The target is a glyoxalase from Bacteroidota: MNDRPNDLLRIRPEIKKTKQFDSMSTEERFQNETLRPILKLQNPLLIAVFQRYIEMRKDVFFGLSVTKKLEYIEAALIKDQKFNNTIKGMVVGHFTISEYNAYTTNASALNKRIMTMVVKRIKDQVHLFEKSEKQAVISA

The starting antibody Fv, numbered sequentially along each chain: VH: QVQLVESGGGVVQPGRSLRLSCAASGFTVSDYFMHWVRQTPDRGLEWVAIILSVGGNKFYADSVKGRFTISRDNYKNTLYLQMNSLRAEDTAVYFCARAEFFDPFTSAMVYWGQGTLVTVSS VL: DIQMTQSPSTLSASVGDRVTITCRASQSVSDMLAWYQQKPGKAPKLLIYKASSLHTGVPSRFSGSGSGTEFTLTISGLQPDDFVTYYCLQSFDTNTFGQGTKVEIK

Modelled complex:
Amino acid sequence: MNDRPNDLLRIRPEIKKTKQFDSMSTEERFQNETLRPILKLQNPLLIAVFQRYIEMRKDVFFGLSVTKKLEYIEAALIKDQKFNNTIKGMVVGHFTISEYNAYTTNASALNKRIMTMVVKRIKDQVHLFEKSEKQAVISA
Amino acid sequence: QVQLVESGGGVVQPGRSLRLSCAASGFTVSDYFMHWVRQTPDRGLEWVAIILSVGGNKFYADSVKGRFTISRDNYKNTLYLQMNSLRAEDTAVYFCARAEFFDPFTSAMVYWGQGTLVTVSS
Amino acid sequence: DIQMTQSPSTLSASVGDRVTITCRASQSVSDMLAWYQQKPGKAPKLLIYKASSLHTGVPSRFSGSGSGTEFTLTISGLQPDDFVTYYCLQSFDTNTFGQGTKVEIK
Repeated sequence: MNDRPNDLLRIRPEIKKTKQFDSMSTEERFQNETLRPILKLQNPLLIAVFQRYIEMRKDVFFGLSVTKKLEYIEAALIKDQKFNNTIKGMVVGHFTISEYNAYTTNASALNKRIMTMVVKRIKDQVHLFEKSEKQAVISA
Repeated sequence: QVQLVESGGGVVQPGRSLRLSCAASGFTVSDYFMHWVRQTPDRGLEWVAIILSVGGNKFYADSVKGRFTISRDNYKNTLYLQMNSLRAEDTAVYFCARAEFFDPFTSAMVYWGQGTLVTVSS
Repeated sequence: DIQMTQSPSTLSASVGDRVTITCRASQSVSDMLAWYQQKPGKAPKLLIYKASSLHTGVPSRFSGSGSGTEFTLTISGLQPDDFVTYYCLQSFDTNTFGQGTKVEIK
């Protein structure tokens, strides 16, 4: 039998700063119990997706100063609406239905929180984005 | 309508401190890259500092690094420039500016305030 | 910091003239160069971004070219309002303005 809710919860990594107290706000609880585990789980895919994003844009990112790389990361994730929606879908796609129902009661604020957390995560890992050794092997 | 209004300029002695404010309306200050730029008649425009939107990364011109701090207060929707250890060469009209993005690797300052004068003299 | 050298410092011309202003960078700044216009007592106004892209609302008599270390702003057919000061700005690593070019009526 497919048990999507329990399977999704089972694959999520443990988060050290997750001692939960009933005094937490609903939004803080959702961030700590749902968003942080999903973002940690999705981290390798987020890196791969951003790597491809910058490679498909003529490798301009790789020649930028660190200052400009950080500016680029914000613009790509926040201002490119198609890419923003792709990244949000990668996170929301890991919600249980119960989590999705909770999310919809405050979707605008939680969408902003998701993207803020993703931007900070990608910026913290900016050193990982090096020009691929893989050449433009897909030629006609 | 986007508006930026600088304040806090004035006359101050060398070695003293001053804090400039840039009140923003028509947008949320933390959603954009925000800059400080200064100008003197003899040196023209000089970029001073930037604060990025998410995470608040800050960068400074070498001439002010270690003395000036850019910051913002999202509740008051206001950008700040804390200027410490002021020198005569810091005398300038100070502008705040909001960047606009044209693509992920291209931004430029499009919206500017009218400036506030800082005079550093004995 | 990247140094930007702008020339000439002052340029005398007449209405209708074609003029060219040059900026040189101490190292490559790719195409990350903007041109600004500033009228006396006013804030700078963006003319050109990304070396050659005309900002919305800027008259087509303004054009930009160049990449790497050498850039030009060209004004074809100077108008009375164009006798003001122009600055280039590199944004490749932090930001650095050129020292400005004042366009004066001959």

The site is largely helical. The heavy chain meets target Glu71, Tyr72, Glu74 and Ala75 and reaches Val119 and Lys123, while the light chain lies near target Leu64, Ser65 and Lys68. Every structure and binding effect we discuss, however plausible, is computed rather than measured.

## Round 1

We try heavy-chain Leu52→Ile and Phe101→Trp. The leucine touches target Leu70 and Glu71, the phenylalanine Ala75. The prediction is a much worse binder. No reliable pose emerges, so we cannot tell whether the altered branching or the larger ring is responsible.

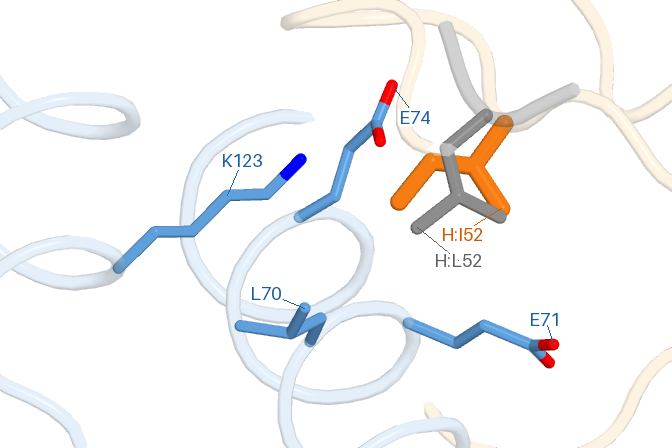
Heavy-chain Leu52→Ile near target Leu70, Glu71 and Glu74, with the old side chain gray, the new orange and target residues blue. These views use one predicted model apiece and draw its polar contacts as dashes; the discussion ignores those that don't recur across predictions.

## Round 2

Next come heavy-chain Tyr32→Ile and Asn57→His, with light-chain Asp93→Ala. Tyr32 grazes target Lys79, Asn57 hydrogen-bonds to Lys123, and Asp93 touches Ser65. We get a large predicted regression from the starting design. Its placement is uncertain, leaving no contacts to interpret.

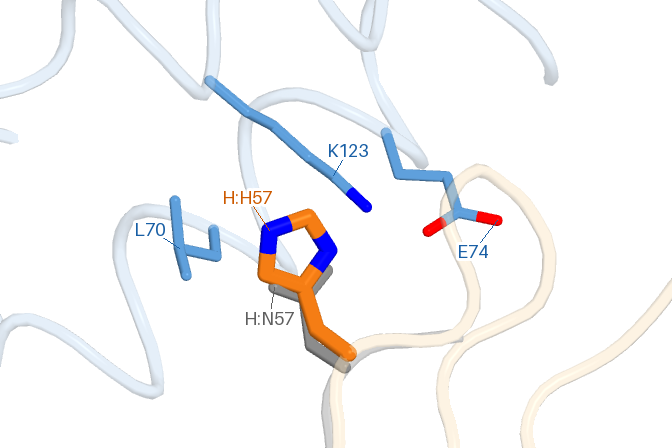
Heavy-chain Asn57→His near target Leu70, Glu74 and Lys123.

## Round 3

Heavy-chain Phe101 rests against target Ala75, and the backbone of light-chain Ser91 hydrogen-bonds to Lys68. With Phe101→Ile and Ser91→Gly, the modelled association improves, and this becomes the current lead.

Ile101 keeps Ala75, while Gly91 only brushes Lys68. Heavy-chain Phe59, Pro104 and Phe105 gain contacts with target Leu70, Ala75 and Leu64, respectively. Smaller residues may let the loops settle closer, though neither mutation is tested alone.

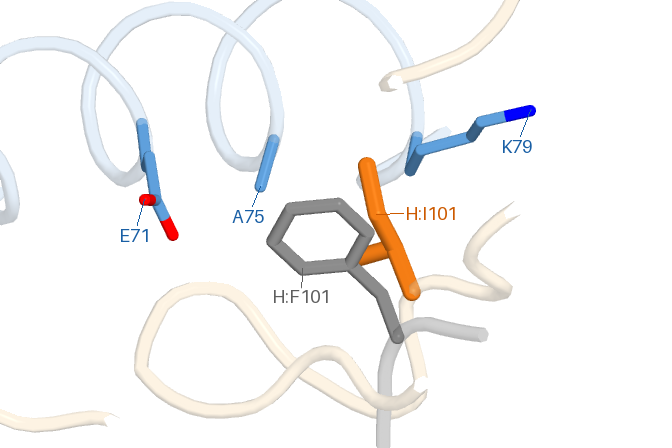
Heavy-chain Phe101→Ile near target Glu71, Ala75 and Lys79.

## Round 4

We alter the heavy chain by Ser53→His and Phe105→Leu. Ser53 makes a backbone hydrogen bond to target Glu74, and Phe105 touches Val60, Leu64 and Tyr72. The predicted grip stays about the same, so the lead stands.

His53 keeps that bond and reaches Ile78. Leu105 preserves the phenylalanine's contacts, suggesting that the ring is dispensable.

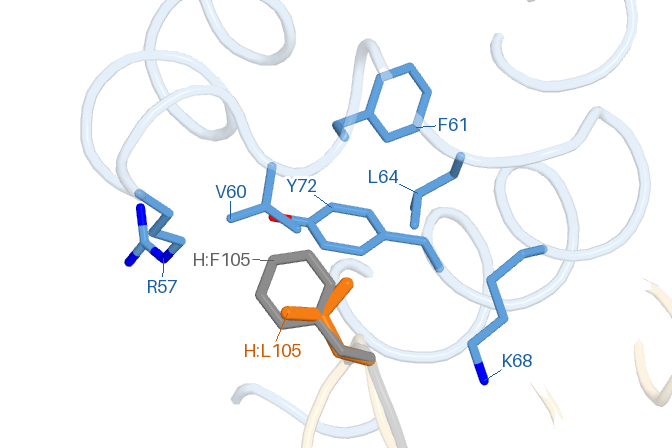
Heavy-chain Phe105→Leu near target Val60, Leu64 and Tyr72.

## Round 5

Heavy-chain Asn57 touches target Leu70 and hydrogen-bonds to Lys123, while light-chain Gly91 skims Lys68. Should we adopt Asn57→Trp and Gly91→Asp, the target is expected to be held far more weakly.

Trp57 spreads across Leu70, Lys123 and Asp124 but loses the hydrogen bond. Asp91 forms a salt bridge with Lys68, which may not repay the cost of burying a charge. We keep neither.

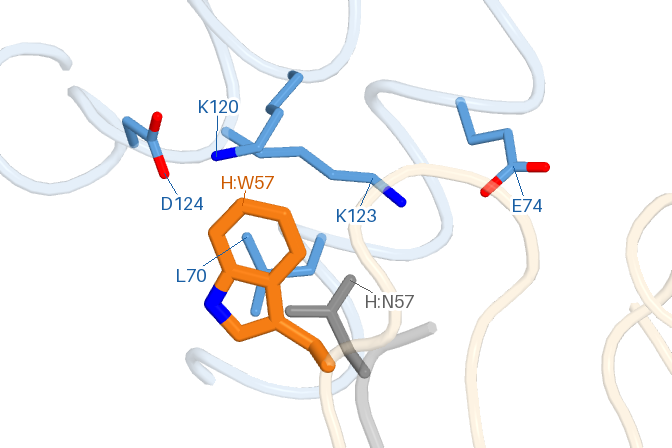
Heavy-chain Asn57→Trp near target Leu70, Lys123 and Asp124.

## Round 6

Now consider heavy-chain Phe33→Trp and Gly55→Leu. Phe33 lies against target Glu71 and Glu74, and Gly55 has no lasting contact. The prediction is a better binder, and we carry both forward.

Trp33 extends to Ala75 and hydrogen-bonds to Glu74, presumably through its indole NH, which phenylalanine lacks. Leu55 adds nonpolar surface against Val119 and Lys120. Either could contribute.

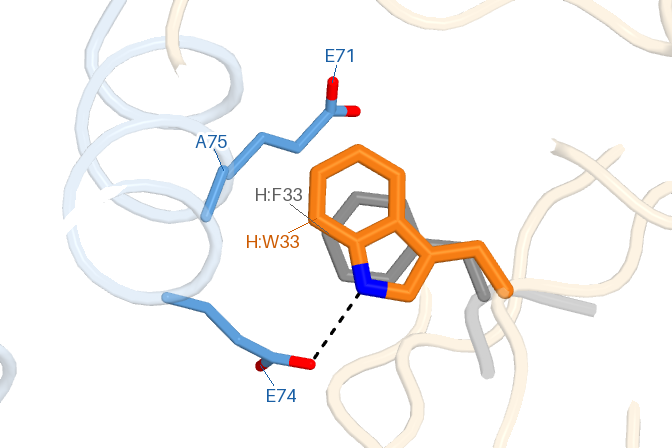
Heavy-chain Phe33→Trp near target Glu71, Glu74 and Ala75.

## Round 7

We try heavy-chain Trp33→Lys and Pro104→Met. Trp33 covers target Glu71, Glu74 and Ala75, and Pro104 touches Tyr72, Ala75 and Ala76. The computed result is a steep regression from the current lead.

Lys33 forms a salt bridge with Glu71 but abandons Glu74 and Ala75. Met104 reaches Tyr53 but also loses Ala75. Two flexible side chains probably fit less well than the rigid rings they replace.

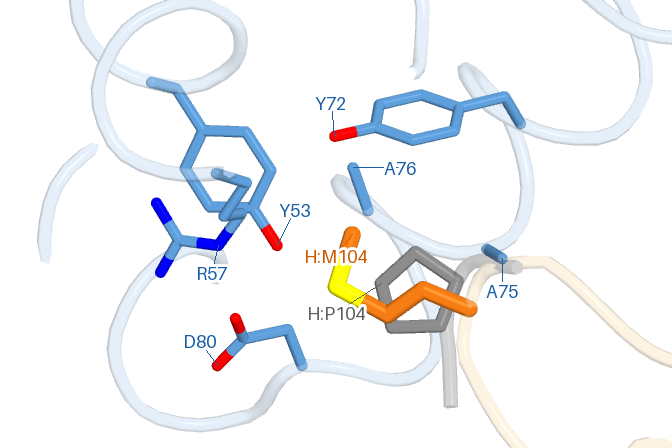
Heavy-chain Pro104→Met near target Tyr53, Tyr72, Ala75 and Ala76.

## Round 8

Heavy-chain Trp33 and Val54 both hydrogen-bond to target Glu74, the valine through its backbone, and Val54 also touches Ile78, Thr116 and Val119. With Trp33→Arg and Val54→Asp, the modelled association deteriorates sharply.

There is no trustworthy pose, but aspartate plausibly suits neither that hydrophobic patch nor the neighbouring glutamate.

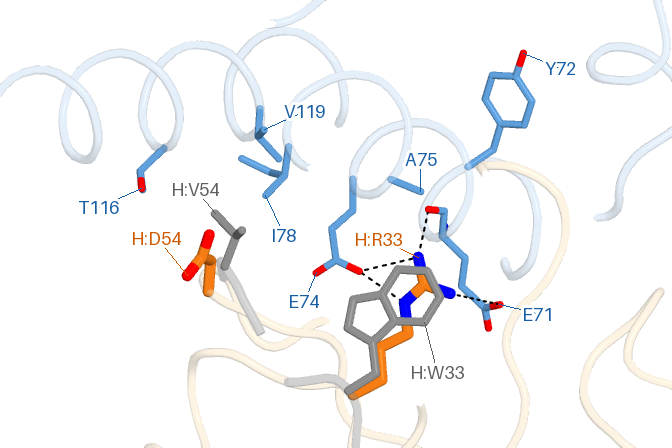
Heavy-chain Trp33→Arg and Val54→Asp near target Glu74, Ile78 and Val119.

## Round 9

We restore three starting residues through heavy-chain Trp33→Phe and Ile101→Phe and light-chain Gly91→Ser. Trp33 spans target Glu71, Glu74 and Ala75, Ile101 touches Ala75 and Lys79, and Gly91 now hydrogen-bonds to Lys68. The predicted grip loosens greatly.

Position 33 loses Ala75 and its hydrogen bond, and position 101 loses Lys79. Heavy-chain Leu55, the only mutation left, slips off Val119 and apparently cannot sustain the gains alone.

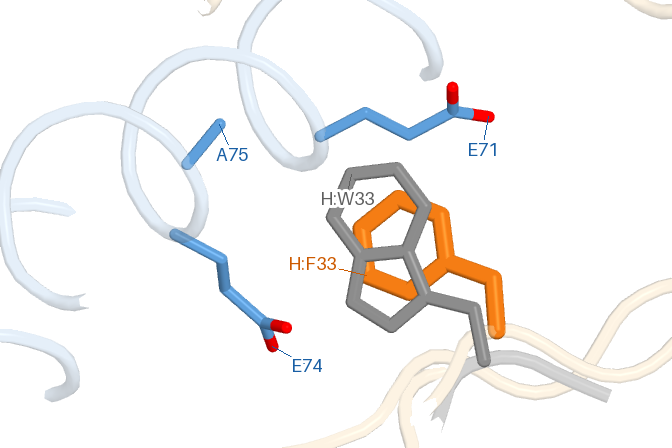
Heavy-chain Trp33→Phe near target Glu71, Glu74 and Ala75.

## Round 10

Heavy-chain Phe105 touches target Arg57, Val60, Leu64 and Tyr72, and light-chain Phe92 touches Leu64. Should we adopt Phe105→Ile and Phe92→Trp, the target is expected to be held about equally tightly, so we keep the lead.

Ile105 retains only Val60 and Tyr72, while Trp92 adds Gly63. The changes may offset each other, or both may matter little.

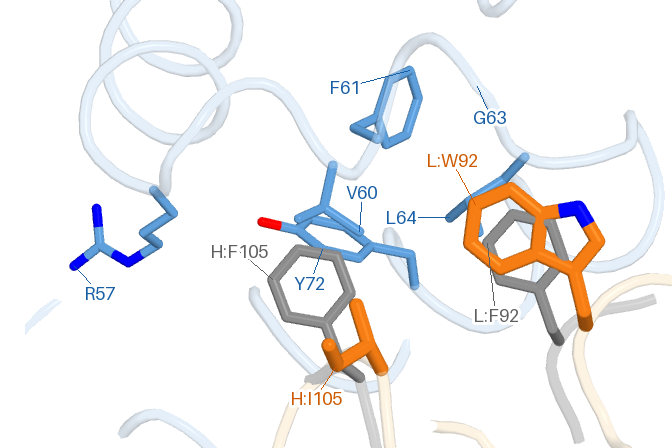
Heavy-chain Phe105→Ile and light-chain Phe92→Trp near target Val60, Gly63, Leu64 and Tyr72.

## Round 11

Next are heavy-chain Ser53→Asn and light-chain Phe92→Glu. The serine hydrogen-bonds to target Glu74 through both backbone and side chain, and the phenylalanine leans on Leu64. The prediction is a far worse binder.

The complex cannot be placed with confidence. A charge beside Leu64 could be costly, as could disturbing the bonds to Glu74.

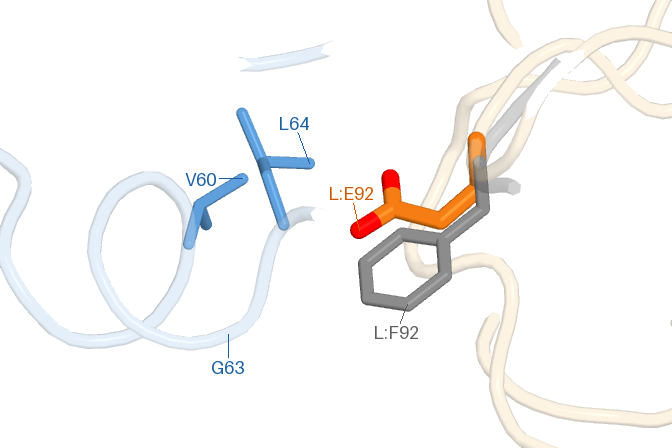
Light-chain Phe92→Glu, laid onto the earlier design's pose, near target Val60, Gly63 and Leu64.

## Round 12

Heavy-chain Phe105→Ala removes the ring touching target Arg57, Val60, Leu64 and Tyr72. We get a predicted improvement on the current lead, and we keep it.

Ala105 touches only Tyr72. This mutation comes alone, so it earns the credit, but the contacts do not explain the gain. Perhaps alanine relieves crowding that leucine and isoleucine did not.

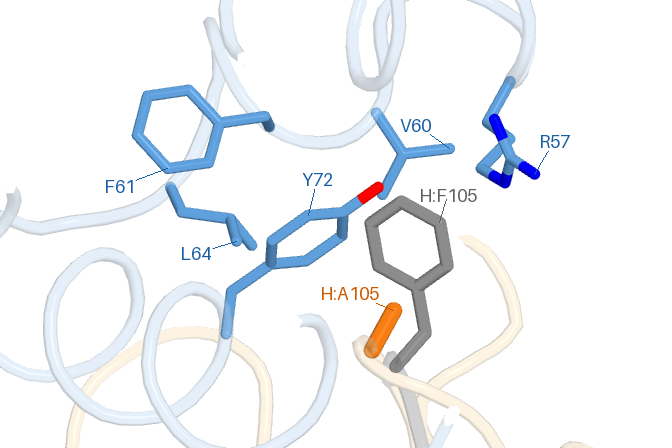
Heavy-chain Phe105→Ala near target Arg57, Val60, Leu64 and Tyr72.

## Round 13

Heavy-chain Leu52 touches target Glu71, and Pro104 nestles against Tyr53, Tyr72 and Ala76. With Leu52→Ile and Pro104→Ser, the modelled association deteriorates badly.

The pose shifts, and neither new residue keeps a stable contact. Proline may hold its loop in shape, but Ile52 also featured in round 1, so either could be responsible.

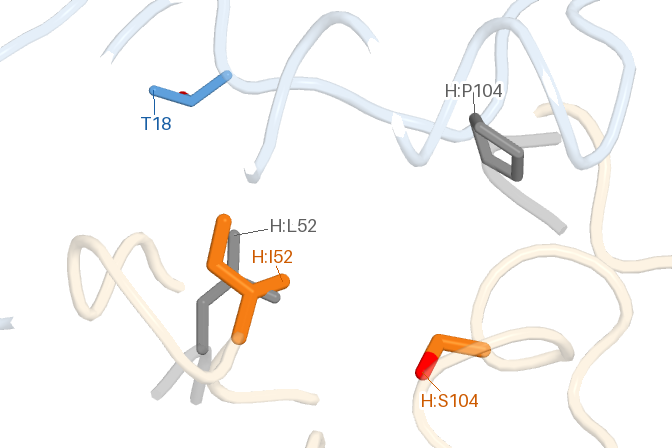
Heavy-chain Pro104→Ser and Leu52→Ile, with the old binder laid onto the new pose and target Thr18 drawn.

## Round 14

We alter the same two heavy-chain residues by Leu52→Tyr and Pro104→Glu, and add light-chain Phe92→His, whose old ring touches target Gly63 and Leu64. The predicted grip is greatly loosened.

All three gain hydrogen bonds: Tyr52 to target Glu71, Glu104 to Tyr53, and His92 to Gly63 and Ser65. However, Glu104 sits near the like-charged Asp80, and His92 leaves Leu64. Repulsion and lost hydrophobic contact may outweigh the new bonds.

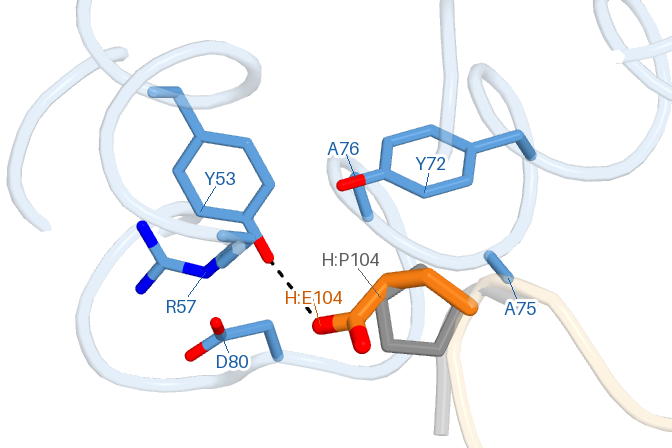
Heavy-chain Pro104→Glu near target Tyr53, Tyr72, Ala76 and Asp80.

## Round 15

Heavy-chain Phe59 touches target Thr67 and Leu70, while light-chain Thr94 grazes Lys68. Should we adopt Phe59→His and Thr94→Ser, the target is expected to be held about as tightly, and the lead stays.

His59 loses Leu70, while Ser94 gains a backbone hydrogen bond to Lys68, possibly an even trade.

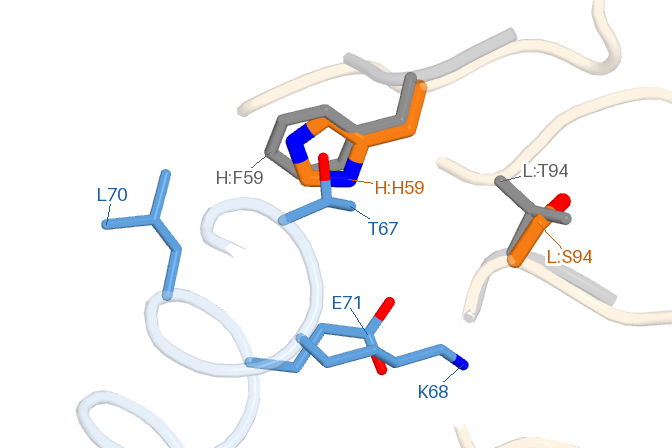
Heavy-chain Phe59→His and light-chain Thr94→Ser near target Thr67, Lys68 and Leu70.

## Round 16

We combine heavy-chain Ala108→Leu with light-chain Met32→Ile and Asn95→Asp. Ala108 has no regular target contact, Met32 touches target Leu64, and Asn95 hydrogen-bonds to Lys68. The prediction is a better binder, and we keep all three.

Leu108 stays off the target, and Ile32 only brushes Val60 and Leu64. Asp95 turns the hydrogen bond into a salt bridge, a plausible source of the gain, though it is not tested alone.

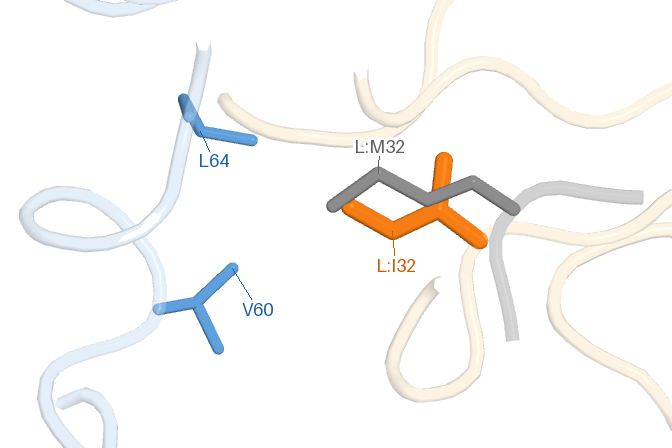
Light-chain Met32→Ile near target Val60 and Leu64.

## What this target wants

The best design combines rounds 3, 6, 12 and 16. It has a confidently modelled interface and is predicted to bind far better than the start: VH: QVQLVESGGGVVQPGRSLRLSCAASGFTVSDYWMHWVRQTPDRGLEWVAIILSVLGNKFYADSVKGRFTISRDNYKNTLYLQMNSLRAEDTAVYFCARAEIFDPATSLMVYWGQGTLVTVSS VL: DIQMTQSPSTLSASVGDRVTITCRASQSVSDILAWYQQKPGKAPKLLIYKASSLHTGVPSRFSGSGSGTEFTLTISGLQPDDFVTYYCLQGFDTDTFGQGTKVEIK

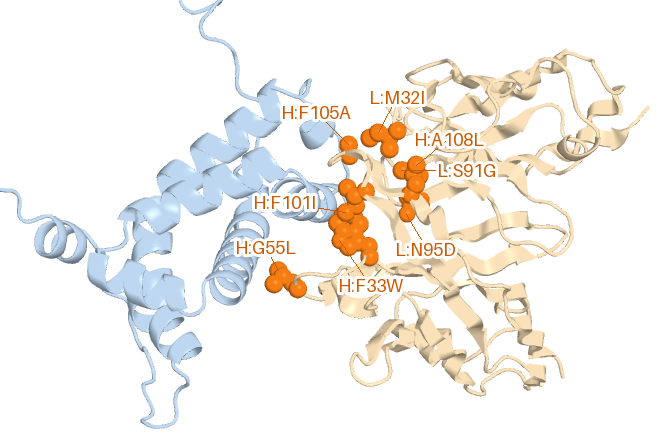
The final complex, with the target pale blue, the binder pale orange and side chains that differ from the start as orange spheres.

The predictions favor surrounding target Glu74 with uncharged hydrogen-bond donors, from heavy-chain Trp33, Ser53 and the Val54 backbone. Heavy-chain Val54 and Leu55 supply aliphatic surface around target Val119, Leu52 rests on Glu71, and Asn57 offers a compact polar partner for Lys123.

Near target Tyr72 and Ala75, they favor modest nonpolar residues: heavy-chain Ile101, Pro104 and, with the most direct evidence, Ala105. On the light chain, they favor a hydrophobic ring at 92 against target Leu64, glycine at 91, and aspartate at 95 facing Lys68.

They argue against replacing heavy-chain Leu52 or Pro104, and against charges at heavy-chain 33, 54 and 104 or light-chain 91 and 92, although these were all tested in combinations. An extra salt bridge or hydrogen bond seems a poor trade for a close nonpolar fit.